Substitutions in a minibinder against pyridoxal phosphate homeostasis protein

The binder covered a patch of helices and loops on the pyridoxal phosphate homeostasis protein of an Actinomycetota bacterium, where hydrophobic side chains lay among polar and charged ones. Every structure and outcome described here was computed, not measured.

Target sequence: MPEGKISDNLNFYRERLSYLYSQIKSSAEAAGRDPADIALIAASKYAGPKQIKELLSLGHQDFGENRAEELVEKYQAVGGNARWHFIGHLQSRKVKMAVAIAEYIHSVDSAGLLEKINSEAAKISKIQKVLIEINVSAEPSKYGISPLELKELLAKSKACENICICGFMTMAPLTDNQEVIRKTFSGLKKILDDVRNAGGFEQAKELSMGMSNDFPIAVKEGATMLRIGSLIFL

Starting binder, 74 residues: MSELGFKIPSEIIERLEEKLKEHGVPEKDIEEVVARLEAIRDAGDPQKFFVYLDLVMIKYLGESERYDAEDLNQ

Backbone model:
Amino acid sequence: MPEGKISDNLNFYRERLSYLYSQIKSSAEAAGRDPADIALIAASKYAGPKQIKELLSLGHQDFGENRAEELVEKYQAVGGNARWHFIGHLQSRKVKMAVAIAEYIHSVDSAGLLEKINSEAAKISKIQKVLIEINVSAEPSKYGISPLELKELLAKSKACENICICGFMTMAPLTDNQEVIRKTFSGLKKILDDVRNAGGFEQAKELSMGMSNDFPIAVKEGATMLRIGSLIFL
Amino acid sequence: MSELGFKIPSEIIERLEEKLKEHGVPEKDIEEVVARLEAIRDAGDPQKFFVYLDLVMIKYLGESERYDAEDLNQ
Repeated sequence: MPEGKISDNLNFYRERLSYLYSQIKSSAEAAGRDPADIALIAASKYAGPKQIKELLSLGHQDFGENRAEELVEKYQAVGGNARWHFIGHLQSRKVKMAVAIAEYIHSVDSAGLLEKINSEAAKISKIQKVLIEINVSAEPSKYGISPLELKELLAKSKACENICICGFMTMAPLTDNQEVIRKTFSGLKKILDDVRNAGGFEQAKELSMGMSNDFPIAVKEGATMLRIGSLIFL
Repeated sequence: MSELGFKIPSEIIERLEEKLKEHGVPEKDIEEVVARLEAIRDAGDPQKFFVYLDLVMIKYLGESERYDAEDLNQ
């Protein structure tokens, strides 16, 4: 651990962000992509308001929270310039809290949740940006809709005037098998392409996929949002 | 060539060790985790490193980069 004061901790985060941006840039360019198309979301579940403020002072703005109560507490303590993403499972009774703060909710995996978000957003005259979470890998998971259910969800979304479906989210299995990871991310990219080719969802552009163990593969397969925790905070 | 592409930040193992100590994990378990993470880091396999790191966080802290404690409870 740094022995110094706040300036040593700030330098720690500067070095982590610089290193991570360099790796993202290298991965994007190796895949023929513009690194500017990729947003880094700092998964701040491991961080308190002090660490978040340090990252903000370095120019980093996107933060992801898994729990609604922590999102509220950190929003109130940090203030200002952060862009908040809700990236964890969102219980129906917590939707109002997330909608009040989050620029993006990444974890929409049912029509009921989508309709609840639409209702809460309407109450505050907001159009809520969401990503639909899809279980592409078919591993046993409590979360994410199956790809087979997506068409019906999208059809129901057309009645939701306070929702903007900006794209899709997935998590690859926890494995070091690179081909399993690649197929998962390639599958989400194909789902996005198919939705866009069918028309009616021109605002769906985002692929939220890739974490500390698999973001280089995610970048190669088209990720536009990365959710990184350990590489930033540990 | 691989040395230029993926280097594991040097402080991750120390900071994980601190979190495990703060959580009350037995020192013998911490020593085994650290030794294994060091071996994986020295072998130059960052993907395996972060997979094992996540498994350690799940086992001892009940959470991971992927999931919170509520997500892991049945």

The binder's first helix lay along the target's F12, R16, Y19 and L234, its third helix met L174 through Q178, and the following loop ran past K45, Y46 and S212. Each step made substitutions in the incumbent, the best binder so far, and was compared with it.

Step 1. E to Q at position 11 replaced a first-helix glutamate that paired with the target's R16 but lay near its like-charged E15. R to K at position 66 replaced a loop arginine that touched the target's L174 and M211 and hydrogen-bonded to the A172 backbone. The pair was predicted to improve binding and became the incumbent. Binder Q11 lost both charge interactions, while K66 kept the arginine's contacts and added target M171. Relief of repulsion or a better lysine fit may have helped.

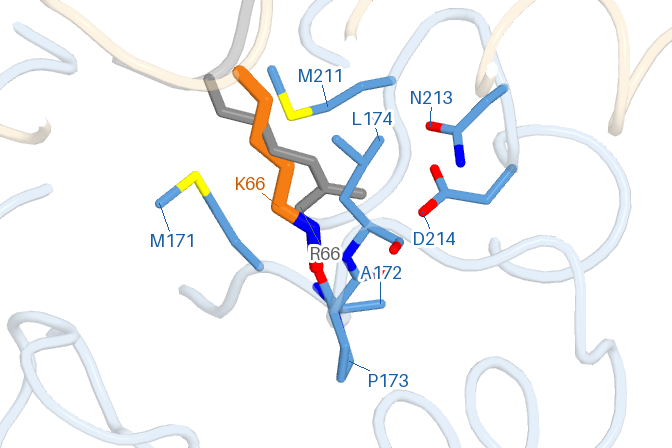
R to K at position 66 near target M171, A172, L174 and M211, with the old side chain gray, the new one orange and target residues blue. Only one of the repeated predictions is pictured each time, with dashes for its possible hydrogen bonds; a bond that most other predictions lack is treated as absent in the text.

Step 2. Q to K at position 11 altered a residue resting on target F12. E to D at position 65 shortened a loop glutamate hydrogen-bonded to the target's S212, G229 and S230. The predicted effect was negative, and the incumbent stayed. Binder K11 left F12, and D65 lost target M211 and the bonds to the S212 and G229 backbones. Aspartate may have been too short, although the lysine could also have contributed.

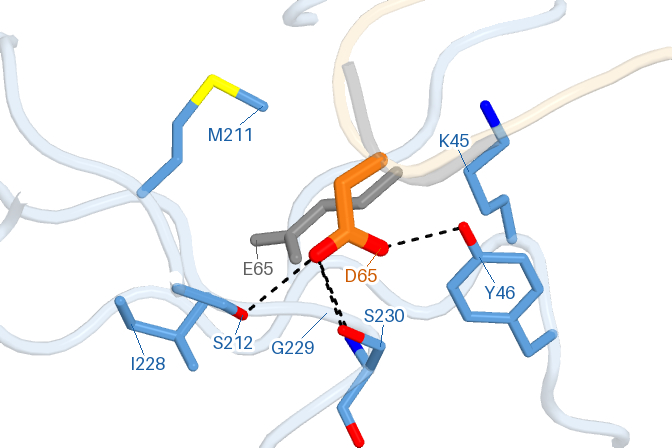
E to D at position 65 near target M211, S212, G229 and S230.

Step 3. V to R at position 51 replaced a third-helix valine nestled against the target's L174, T175, D176 and N213. Y to F at position 67 removed the hydroxyl from a loop tyrosine touching L174. These were predicted to weaken binding and were dropped. Binder R51 lost N213, F67 lost L174, and binder Q47 lost its hydrogen bond to target Q178. The long arginine may have unsettled a site suited to a compact residue.

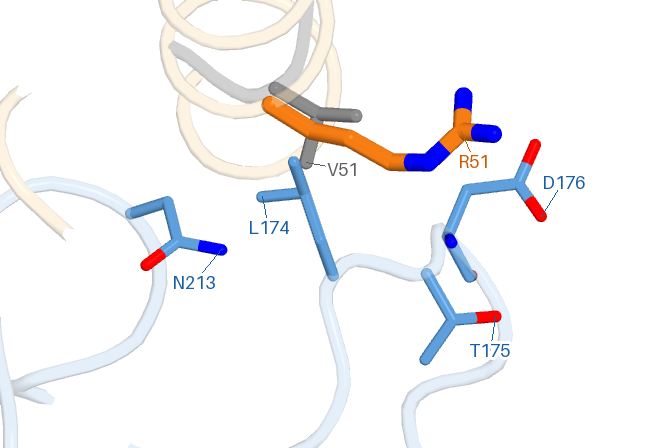
V to R at position 51 near target L174, T175, D176 and N213.

Step 4. Q to F at position 11 again changed the neighbor of target F12, and Q to R at position 47 replaced the third-helix glutamine bonded to target Q178. Binding was predicted to diminish sharply, so neither was kept. Binder F11 still touched F12, whereas R47 lost the hydrogen bond and reached the target's I181 and I217. A charge beside these hydrophobic residues was plausibly costly.

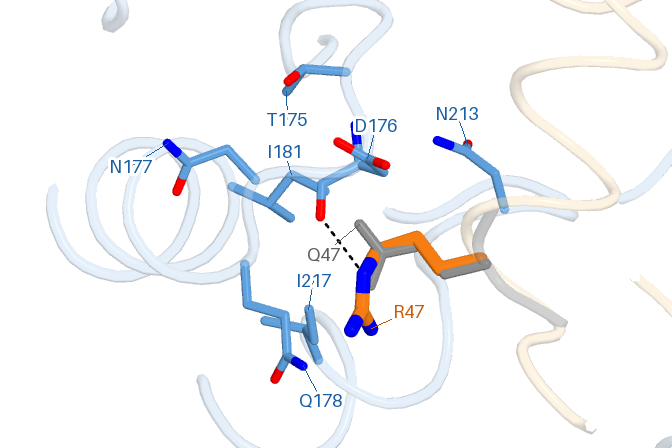
Q to R at position 47 near target D176, Q178, I181 and I217.

Step 5. E to M at position 3 and K to V at position 7 changed first-helix residues that touched target P216 and made a backbone hydrogen bond to target Y19, respectively. Predicted binding was essentially unchanged, and the incumbent stood. Neither new residue held a lasting contact, suggesting that the old ones had contributed little.

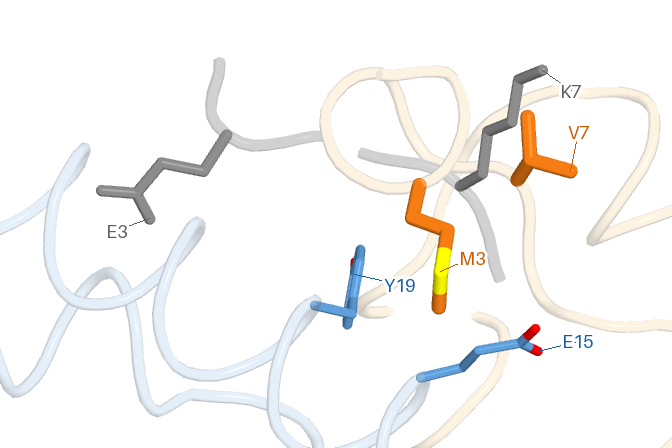
E to M at position 3 and K to V at position 7 near target E15 and Y19, with the old binder laid onto the new pose.

Step 6. F to L at position 50 shrank a third-helix residue lying against the target's S212, N213, S230 and L231. D to E at position 71 lengthened a fourth-helix residue that grazed target Y143. This combination was predicted to strengthen binding and was carried forward. Binder L50 kept all its partners but S230, and E71 settled against Y143. The extra reach may have helped, even as binder D68 lost its salt bridge to target K45.

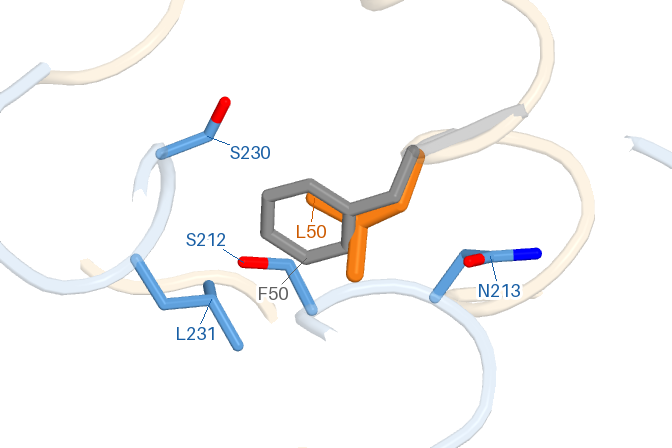
F to L at position 50 near target S212, N213, S230 and L231.

Step 7. R to K at position 36 changed a second-helix residue away from the interface, and L to K at position 55 replaced a third-helix leucine touching target L174. The predicted effect was neutral, and neither was adopted. Binder K55 still met L174, perhaps because the hydrocarbon stem of lysine could stand in for leucine.

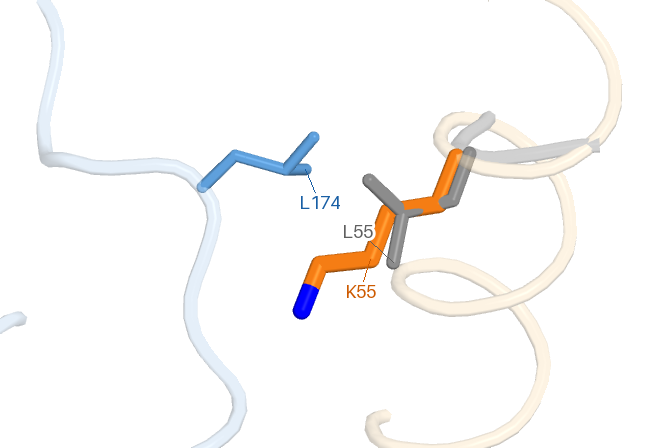
L to K at position 55 beside target L174.

Step 8. G to E at position 5 and K to M at position 19 changed first-helix residues that only brushed the target's Q23 and L234, respectively. They were predicted to impair binding and were discarded. Binder M19 rested on L234 and E5 found no partner, while in the loop binder E63 lost target Y46 and K66 lost target P173. The added hydrophobic contact apparently did not offset the other changes.

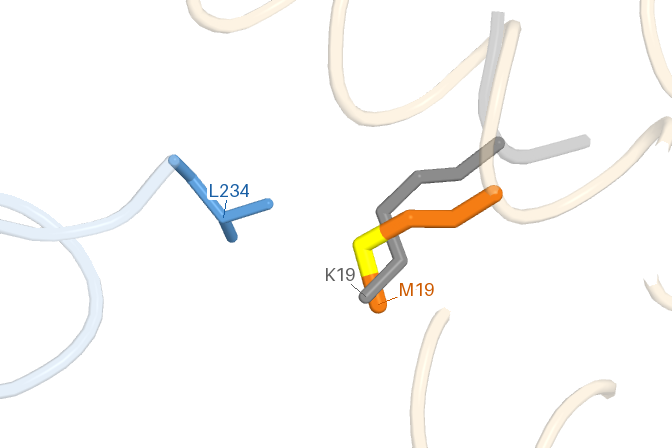
K to M at position 19 beside target L234.

Step 9. E to H at position 3 changed a residue by then without a stable partner. K to I at position 66 removed a lysine that lay along the target's P173, L174 and M211 and formed a salt bridge with D214. The predicted effect was strongly negative, and the incumbent remained. The variant could not be placed reliably on the target. Since position 3 had tolerated methionine, the likelier cause was isoleucine, which lacked the reach and charge of lysine.

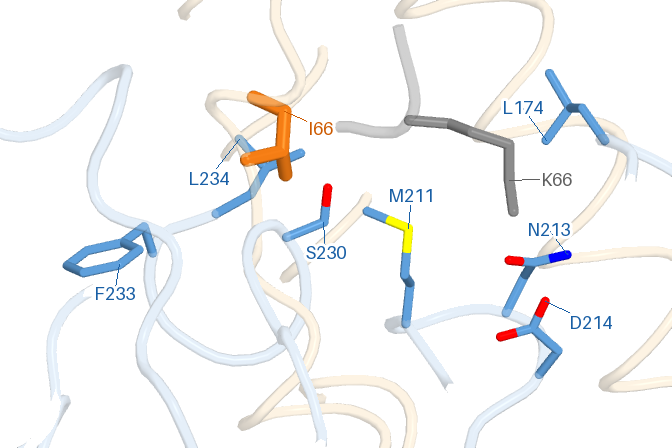
K to I at position 66 near target L174, M211 and D214, with the variant laid onto the earlier design's pose.

Step 10. L to N at position 16 replaced a first-helix leucine that grazed target L234, and Q to N at position 74 shortened the final residue, which had no regular partner. The variant was predicted to weaken binding and was set aside. Binder N16 touched L234, but binder L53 no longer did. A polar amide may have disturbed this hydrophobic cluster.

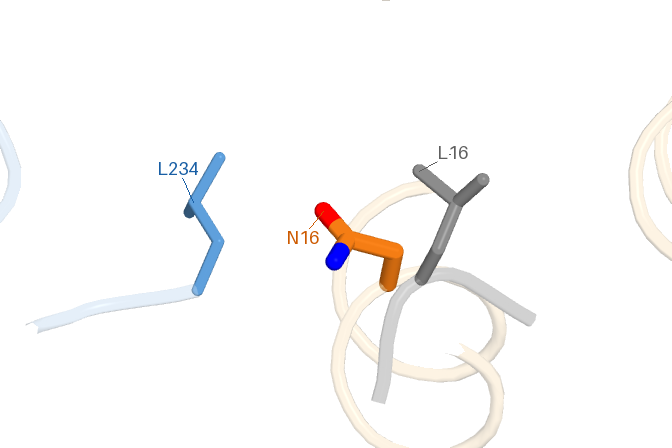
L to N at position 16 beside target L234.

Step 11. L to I at position 16 and M to F at position 57, in the third helix, altered residues at the fringe of target L234, with the methionine also skimming target S230. They were predicted to impair binding severely and were rejected. No dependable binding arrangement emerged, so contacts offered no explanation. A branched isoleucine or a rigid ring might have disrupted the binder's own packing.

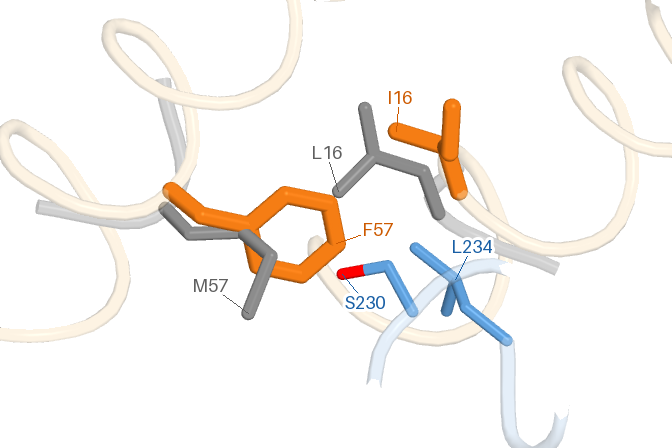
L to I at position 16 and M to F at position 57 near target S230 and L234, with the variant laid onto the earlier design's pose.

Step 12. L to S at position 53 and I to Y at position 58 changed third-helix residues that pressed on target L234 and grazed target L174, respectively. Predicted binding diminished, leaving the incumbent in place. Neither replacement held a contact. Serine was probably too small and polar to cover L234, although binder K19 and M57 gained contact with it.

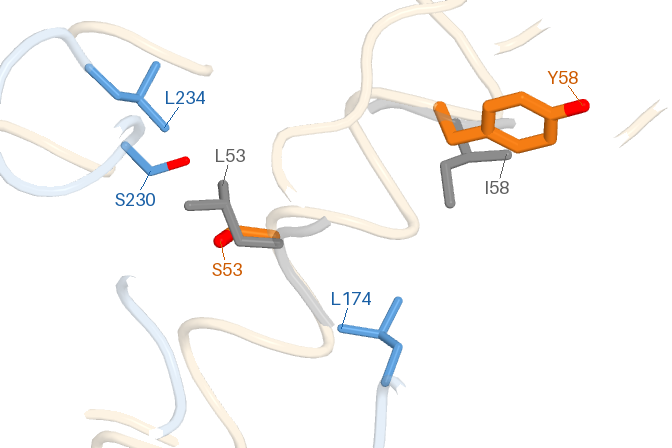
L to S at position 53 and I to Y at position 58 near target L174 and L234.

Step 13. P to F at position 9 replaced a first-helix proline touching the target's R16, Y19 and L231, and K to R at position 19 changed a residue just within reach of target L234. The pair was predicted to boost binding and became the incumbent. Binder F9 kept only L231, and R19 remained marginal. Nearby, binder L4 gained the target's E15 and Y19, K7 formed a salt bridge with E15, and F6 lost Y19 and Q23. Removing proline may have let the helix reseat itself.

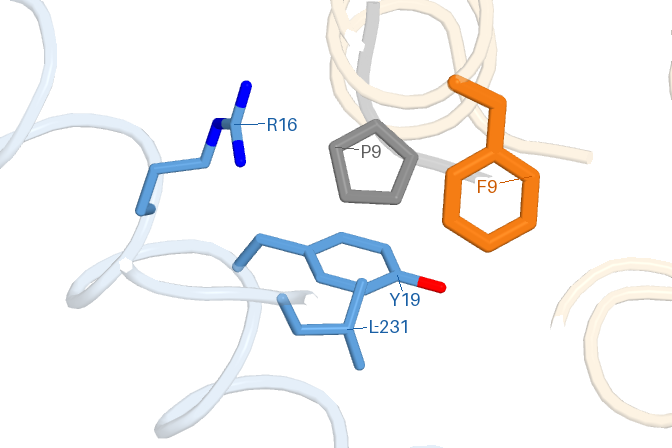
P to F at position 9 near target R16, Y19 and L231.

Step 14. I to A at position 8 trimmed a first-helix residue lying on the target's R16 and Y19, and E to D at position 63 shortened a loop residue on target Y46. The predicted effect was negative, and both were dropped. Binder A8 retained R16, adding a backbone hydrogen bond, but lost Y19. Binder D63 traded Y46 for a salt bridge with target K45. The new polar links seemingly failed to repay the lost packing on the tyrosines.

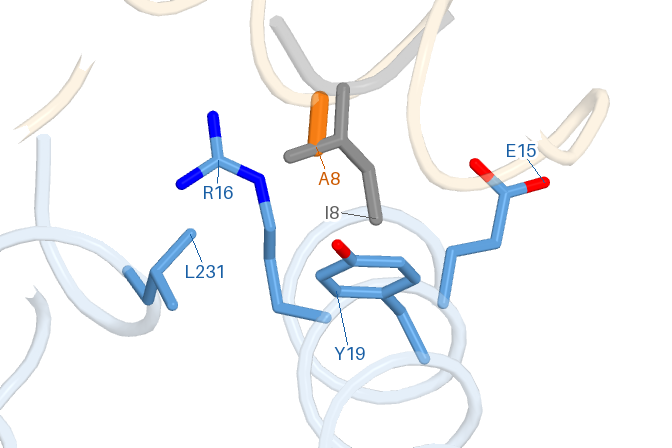
I to A at position 8 near target R16 and Y19.

Step 15. L to F at position 50 restored the ring beside the target's S212, N213 and L231. K to R at position 66 replaced a lysine now paired with target E139 and lying along M171, P173 and L174. Predicted binding hardly moved, and the incumbent was retained. Binder F50 regained target S230, while R66 kept the salt bridge and exchanged P173 for M211. Either long, positive side chain appeared to serve.

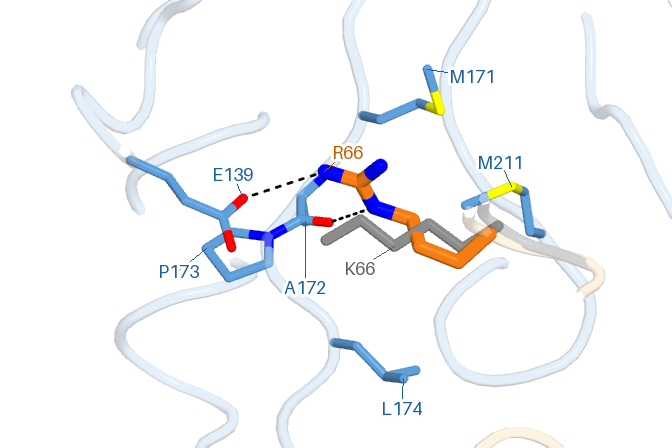
K to R at position 66 near target E139, M171, P173, L174 and M211.

Step 16. K to R at position 48 changed a third-helix residue grazing target D176, and L to F at position 50 again enlarged the neighbor of target S212, N213 and L231. No clear change in binding was predicted, so neither was kept. Binder R48 stayed peripheral, and F50 added target S230. This repeated tolerance of phenylalanine hinted, without proof, that step 6 owed more to position 71.

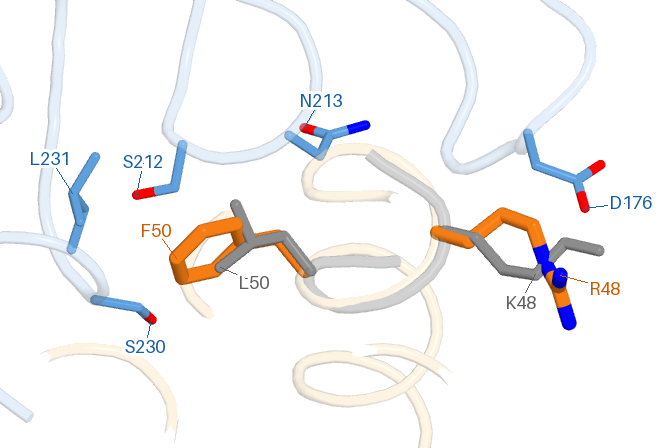
L to F at position 50 and K to R at position 48 near target D176, S212, N213, S230 and L231.

The best design overall came from step 13 and carried F9, Q11, R19, L50, K66 and E71. Its interface was modelled with confidence, and it was predicted to bind far better than the starting design.

Final binder: MSELGFKIFSQIIERLEERLKEHGVPEKDIEEVVARLEAIRDAGDPQKFLVYLDLVMIKYLGESEKYDAEELNQ

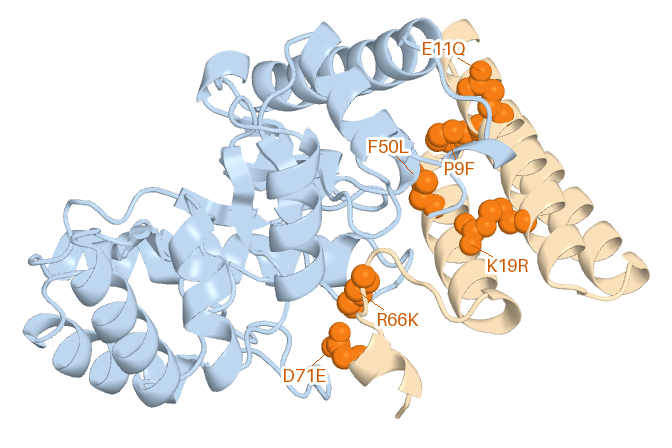
The final complex, with the target pale blue, the binder pale orange and side chains differing from the start as orange spheres.

Because substitutions came in pairs, individual preferences remained inferences. In the binder's loop, the predictions favored glutamate at position 65, reaching the target's S212, G229 and S230, and lysine or arginine at 66, lying along L174 with its charge near an acidic residue. In the third helix, they favored glutamine at 47 for target Q178, leucine or phenylalanine at 50 for L231, compact valine at 51 for L174 and N213, and leucine at 53 for L234. Elsewhere they favored isoleucine at 8 on target Y19, phenylalanine at 9 on L231, neutral glutamine at 11 on F12, and glutamate at 71 on Y143. They argued against shortening positions 8, 53 or 65, placing arginine at 47 or 51, and disturbing L16 or M57 of the binder, and especially against losing the long, positive side chain at 66.